Minibinder variants against a Bacillota anti-sigma factor antagonist

The target was the anti-sigma factor antagonist from Bacillota.

Target sequence: MPVTMQTAGRTMTAKLSGELDHHHTQKLREEIDRSVLKERPGRLVLDFGGVEFMDSSGIGLVLGRYRLMQELEGRLTLQAMPPHIRRVMRVAGIANLEIDEEESRI

Starting binder sequence: MSEVERKAEELRELLEELYELGLIAYKIDAIVKIYVSEGNLTAVFFKGEGGKIPFVFVSANVEKLLEKLDEAIEKAKEILRRRR

Predicted structure:
């Protein structure tokens, strides 16, 4: 299963795992978007704690979800990013957007 | 030069050839490498026109990086073979 979706109140969390590449992200995008449009959460959390590989498709996943949450007047949070992914996100310009970042406490 | 770096350079050369044939829109100007703790290479960026980054590969696992670079190299070679 490519993503685990959890909802607590107005917060929806998508726990990502394995490879965020072209083949895996298409279905992942569809599943996240379907859930978000149905539940319309105030905040979507993308959790990177289980991600082992990422290419440009992973950056696109974040940008697409950012735009979706902007349309719904909600917020996007990136959680548990390993240092190498966080650094790549900053190089890609993610830090210039209104996107929250959090460490995992589990 | 590490094996990841050799494969990244091989891919850069293939991308240059694809650009010269008009098969991709951006010329790759540089390879940017990112190291995390103790010098381990964990990300490869191919920078192109205007500093744009058309390709990125990120993993803390070197074996995974090599696998994904090999996949990209083979895809580029396949495209070039079709152009004969």
């Amino acid at each position: 299963m490519p993503v685990t979706m959890q909802t607590a109140g107005r917060t929806m969390t998508a726990k990502l795992s394995g490879e965020l590449d072209h083949h895996h992200t298409q279905k992942l995008r569809e599943e996240i978007d379907r859930s978000v449009l149905k539940e319309r959460p105030g905040r979507l959390v993308l959790d990177f704690g289980g991600v082992e590989f990422m290419d440009s498709s992973g950056i696109g996943l974040v940008l697409g979800r950012y735009r979706l949450m902007q349309e719904l007047e909600g917020r996007l949070t990136l959680q548990a990013m390993p240092p190498h992914i966080r650094r790549v996100m900053r190089v890609a310009g993610i830090a210039n957007l209104e996107i929250d970042e959090e460490e995992s406490r589990i | 030069m590490s094996e990841v770096e050799r494969k990244a350079e091989e891919l850069r050369e293939l991308l240059e050839e694809l650009y010269e044939l008009g098969l991709i829109a951006y010329k790759i100007d540089a390879i940017v490498k990112i190291y995390v703790s103790e010098g381990n290479l964990t990300a490869v960026f191919f920078k192109g026109e205007g500093g744009k980054i058309p390709f990125v590969f990120v993993s803390a696992n070197v074996e995974k990086l090599l696998e994904k670079l090999d996949e990209a190299i083979e895809k580029a070679k396949e495209i070039l073979r079709r152009r004969r």

All structures and binding outcomes here were predicted from modelled interfaces, and none was measured.

Mutant 1. V36→D, in a loop of the starting binder, was strongly favored by the calculation. The valine had rested against target H84, whereas the aspartate only grazed target R87. A negative charge may have suited the surroundings of that arginine, but so light a contact did not explain the size of the gain. This mutant became the current lead.

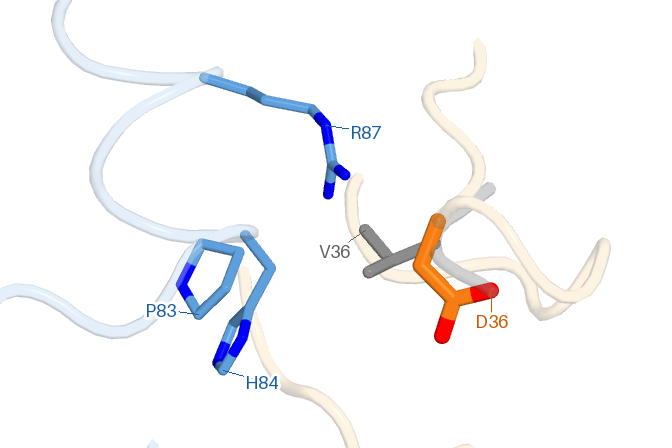
V36→D beside target P83, H84 and R87, with the old side chain in gray, the new one in orange and target residues in blue. Only one of the repeated predictions is pictured each time, with dashes for its possible hydrogen bonds; a bond that most other predictions lack is treated as absent in the text.

Mutant 2. With F57→K, in the binder's third strand, predicted affinity fell sharply. The phenylalanine had packed against target F53, and the lysine mutant could not be placed on the target with confidence. Exchanging an aromatic ring for a flexible, charged chain probably removed important hydrophobic packing. The current lead kept F57.

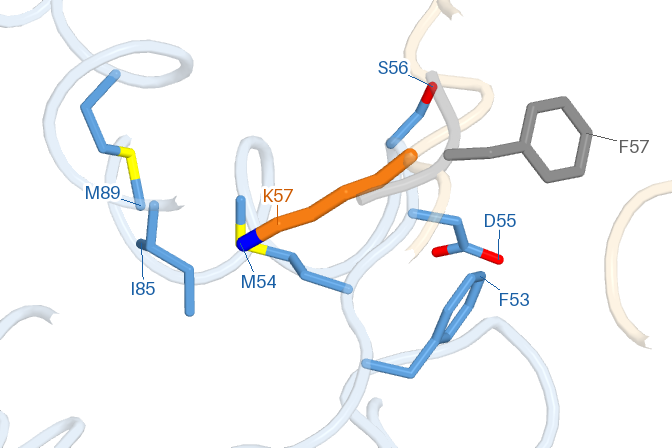
F57→K, laid onto the earlier design's pose, with target F53, M54, D55, S56, I85 and M89.

Mutant 3. F57→D, at the same strand position, was far inferior to the current lead by the score. Again no reliable bound arrangement emerged, so there were no new contacts to compare with the ring's packing on target F53. Since both charges fared badly, the likely cause was the loss of a large nonpolar surface. The replacement was dropped.

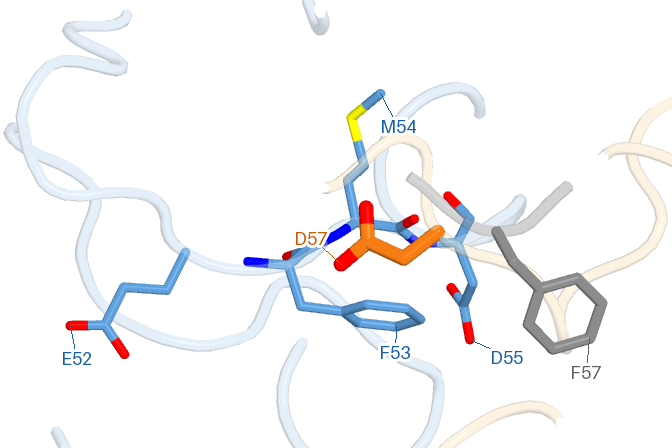
F57→D, superimposed on the earlier design's pose, near target E52, F53, M54 and D55.

Mutant 4. V56→A, also in the third strand, left predicted binding about the same. The valine had touched target I59 and hydrogen-bonded through its backbone to target S56, while the alanine lay against target D55 and S56. Elsewhere, binder I34 gained contact with target V88 and binder I53 with target A92, but binder V58 lost its packing against target H84 and I85. These shifts may have offset one another. The smaller side chain was tolerated, and V56 was retained.

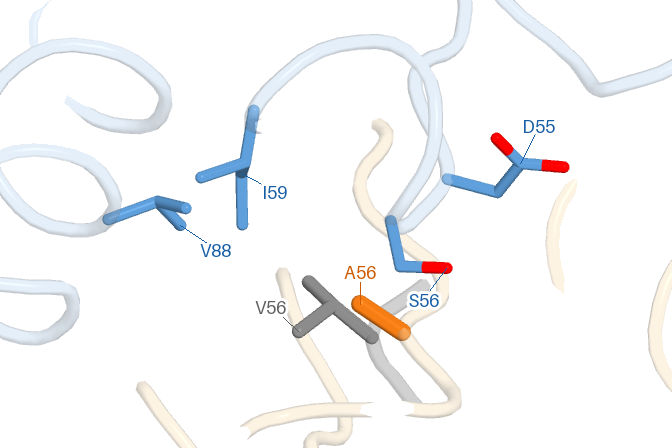
V56→A with target D55, S56, I59 and V88.

Mutant 5. The loop replacement A60→K made no appreciable difference by the score. Both alanine and lysine lay against target H84, and the added charge found no partner. The position appeared to have room for a longer chain without rewarding it, and the current lead stood.

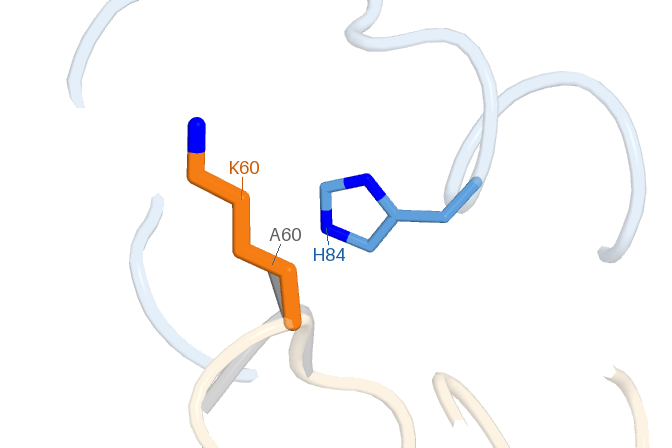
A60→K next to target H84.

Mutant 6. After K68→Y, in the binder's second helix, the modelled interface deteriorated severely. The lysine had formed salt bridges with target E19 and D21 while leaning on target F53. The tyrosine mutant had no trustworthy placement. Tyrosine can pack against an aromatic ring but carries no positive charge, which suggested that pairing with the acidic residues was the important loss. K68 stayed.

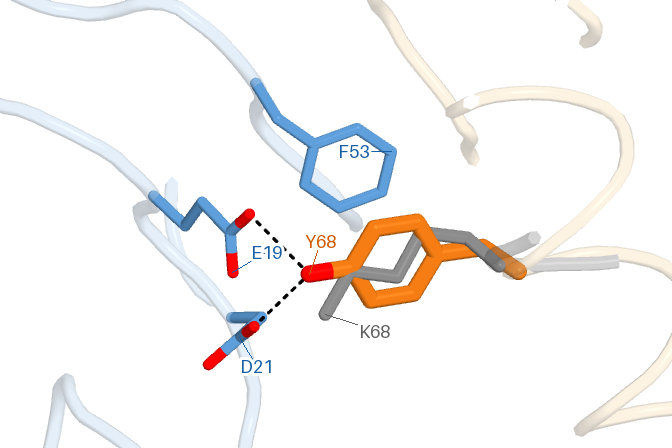
K68→Y with target E19, D21 and F53.

Mutant 7. With F45→I, in the binder's second strand, predicted affinity rose. Isoleucine packed against the same helical target residues as phenylalanine had, V88 and V91. Binder I53 gained contact with target A92, and binder V56 exchanged its backbone hydrogen bond to target S56 for packing against that residue. The smaller, branched side chain may have let the binder settle more comfortably against this aliphatic patch. The mutant, carrying both D36 and I45, became the current lead.

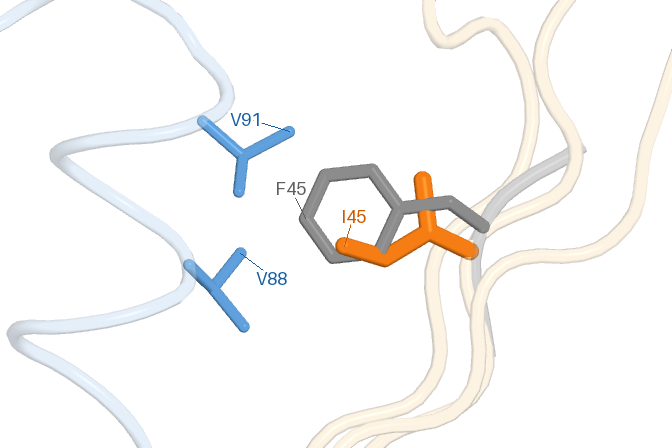
F45→I opposite target V88 and V91.

Mutant 8. I53→L, in a binder loop, was neither favored nor disfavored by the calculation. Isoleucine had contacted target A92, and leucine reached target V91 as well. The two isomers apparently served this nonpolar surface about equally, despite the added contact. The replacement was not carried forward.

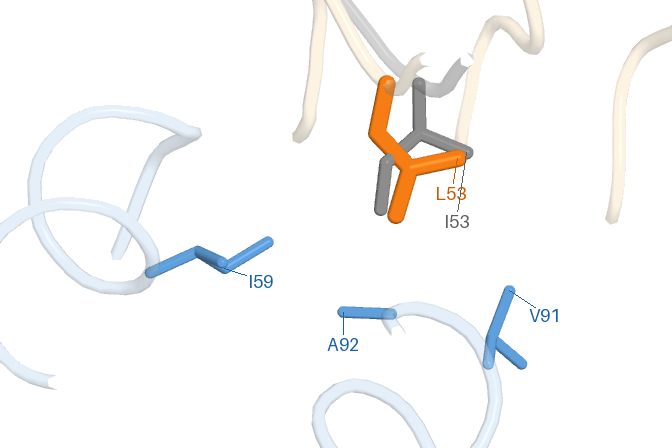
I53→L among target I59, V91 and A92.

Mutant 9. S59→D, in the third strand, made predicted binding much weaker. The serine had hydrogen-bonded to the backbone of target E52 and touched target F53, but the model found no dependable position for the aspartate mutant. A carboxylate cannot donate a hydrogen bond as a hydroxyl can, and it may also have been repelled by the acidic E52. The current lead kept S59.

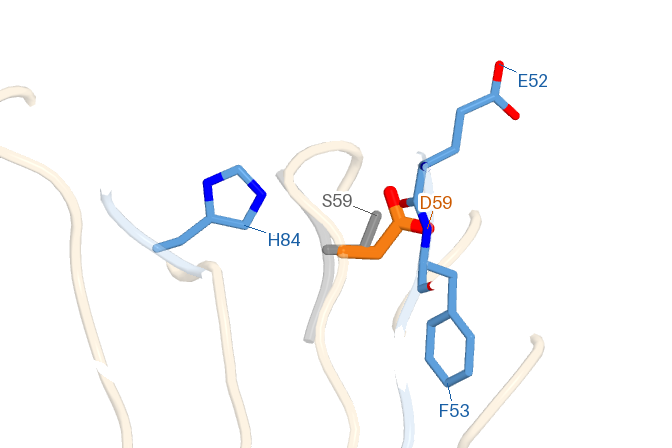
S59→D, laid onto the earlier design's pose, with target E52, F53 and H84.

Mutant 10. V56→R, in the third strand, was strongly disfavored by the calculation. Valine had packed against target D55 and S56. Arginine touched target D55 and I59 and hydrogen-bonded to target S56, yet binder I45 lost contact with target V88 and V91, as did binder I53 with target A92. The long side chain seemed to make its local contacts at the cost of hydrophobic packing along the target helix. It was set aside.

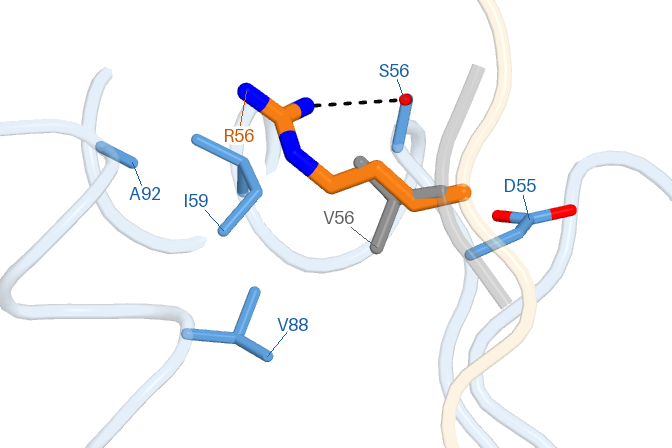
V56→R with target D55, S56, I59, V88 and A92.

Mutant 11. A60→K was tried again, now alongside I45, and predicted affinity was essentially unchanged. In the current lead, this loop alanine both touched target H84 and hydrogen-bonded to it through the binder backbone. Lysine kept only the packing, which suggested that the hydrogen bond contributed little or that its loss was compensated. A60 remained.

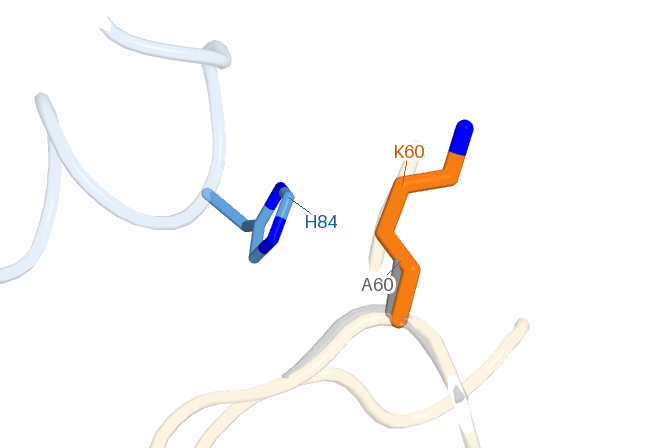
A60→K shown with target H84.

Mutant 12. V56→K proved far inferior by the score. The strand valine had fitted against target D55 and S56, whereas the lysine mutant yielded no convincing complex. A positive charge might have been expected to suit target D55, but this result and the arginine result suggested that a long chain was hard to accommodate here. The current lead was unchanged.

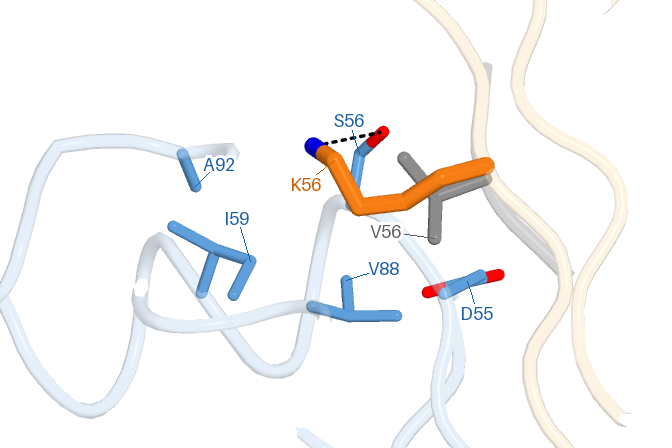
V56→K near target D55, S56, I59, V88 and A92.

Mutant 13. With F57→V, in the third strand, predicted binding was weaker. Valine preserved the contact with target F53, and binder I53 gained one with target V91. However, the backbone hydrogen bonds from binder P54 to target S56 and from binder A60 to target H84 disappeared. Binder E67 also no longer sat close to the like-charged target E19, but any relief was insufficient. A small hydrophobe probably replaced only part of the ring's packing, and F57 was kept.

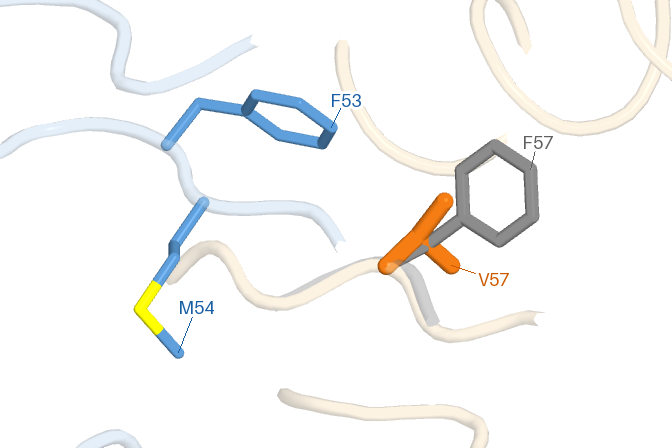
V57 in place of F57, beside target F53 and M54.

Mutant 14. V58→P, in the third strand, caused a steep fall in predicted affinity. Valine had made a backbone-to-backbone hydrogen bond with target M54 and nestled among target M54, H84, I85 and V88. The proline mutant could not be positioned reliably. Proline lacks an amide hydrogen and fits poorly in strands, so it plausibly disrupted both the backbone pairing and the packing. It was not adopted.

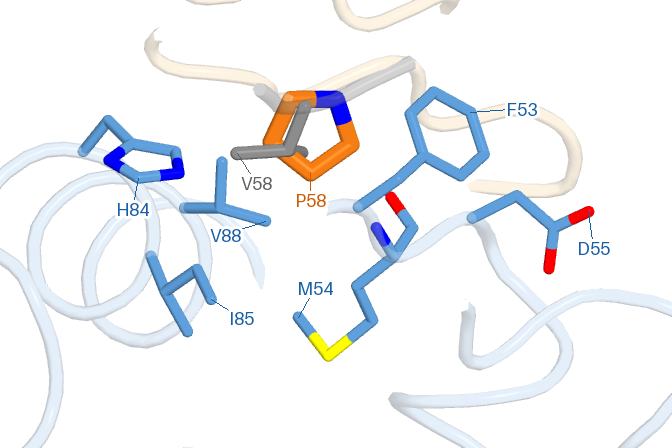
V58→P with target F53, M54, D55, H84, I85 and V88.

Mutant 15. On V56→H, the modelled interface deteriorated greatly. Histidine kept the strand valine's contacts with target D55 and S56 and added target I59 and V88, while binder I53 reached target V91. Against that, binder I45 lost target V88, and binder A60 lost its backbone hydrogen bond to target H84. With alanine tolerated and arginine, lysine and histidine all disfavored, excess bulk was a likely cause, though polarity may have contributed. V56 stayed in the current lead.

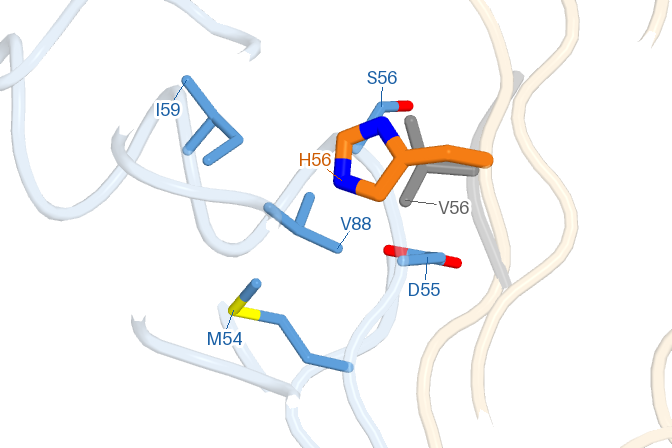
V56→H among target M54, D55, S56, I59 and V88.

Mutant 16. V58→H was heavily disfavored by the calculation. No credible bound structure replaced the one in which this strand valine paired with the backbone of target M54 and packed against target M54, H84, I85 and V88. Unlike proline, histidine retains its backbone amide hydrogen, so its larger, more polar side chain probably fitted the mostly hydrophobic pocket poorly. V58 was retained.

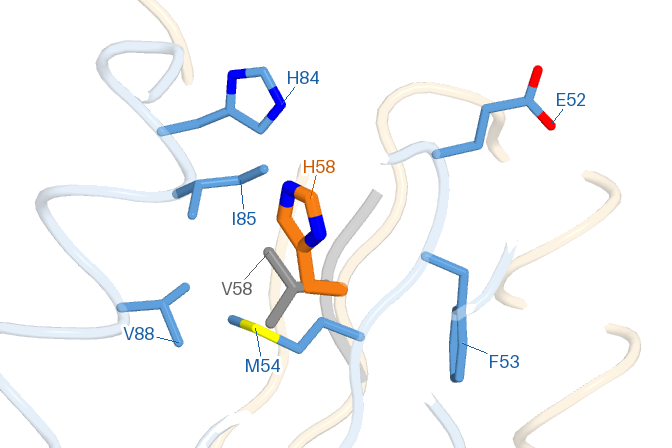
V58→H with target E52, F53, M54, H84, I85 and V88.

Mutant 17. F57→I was inferior to the current lead by the score. Isoleucine still packed against target F53, but as with valine, binder P54 and A60 lost their backbone hydrogen bonds to target S56 and H84, respectively, and binder E67 was no longer near target E19. Branched aliphatic residues thus cost less at this strand position than charged ones, perhaps because they supplied nonpolar contact without matching the ring's size and shape. The replacement was not kept.

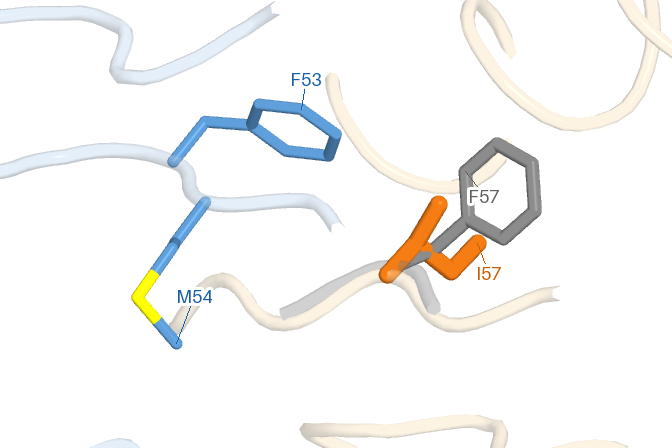
F57→I beside target F53 and M54.

The best design overall was mutant 7, which combined V36→D and F45→I. Its modelled interface was confident, and its predicted binding was much stronger than that of the starting binder.

Final binder sequence: MSEVERKAEELRELLEELYELGLIAYKIDAIVKIYDSEGNLTAVIFKGEGGKIPFVFVSANVEKLLEKLDEAIEKAKEILRRRR

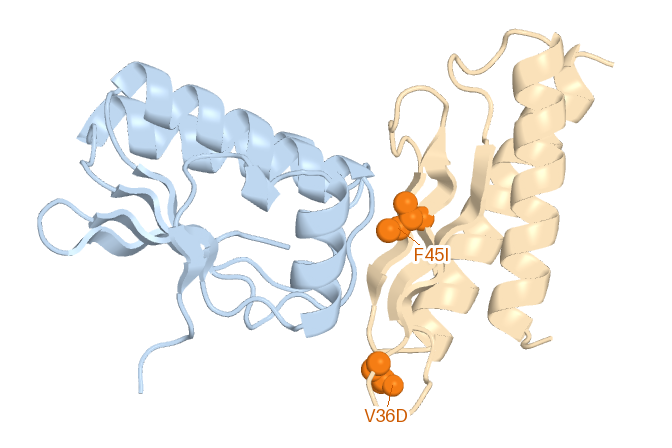
The whole final complex, with the target in pale blue, the binder in pale orange and the side chains that differ from the start as orange spheres.

Against this target, the predictions favored an interface centered on the binder's third strand, laid along target E52 to S56. Binder position 56 needed a small nonpolar side chain, valine or alanine. Position 57 did best with phenylalanine against target F53. Position 58 suited valine, with its backbone paired to target M54 and its side chain among target M54, H84, I85 and V88. At position 59, serine offered a small, neutral hydrogen-bonding partner for the backbone of target E52.

Around that strand, the calculation preferred isoleucine to phenylalanine at binder position 45, facing target V88 and V91, and lysine to tyrosine at position 68, facing the acidic target E19 and D21. It also preferred aspartate to valine at position 36, near target R87, although the contacts left the reason uncertain. Binder position 53 accepted isoleucine or leucine, and position 60 alanine or lysine. Binder I34, T42 and K64 also met the target, the last through a salt bridge to target E19, but were not varied.

The predictions argued against bulky polar or basic residues at binder position 56, charged or (less severely) branched aliphatic residues at 57, proline or histidine at 58, aspartate at 59, and giving up the salt bridges at 68. Extra contacts at position 56 brought no predicted benefit when they came with lost packing between binder I45 and the target helix.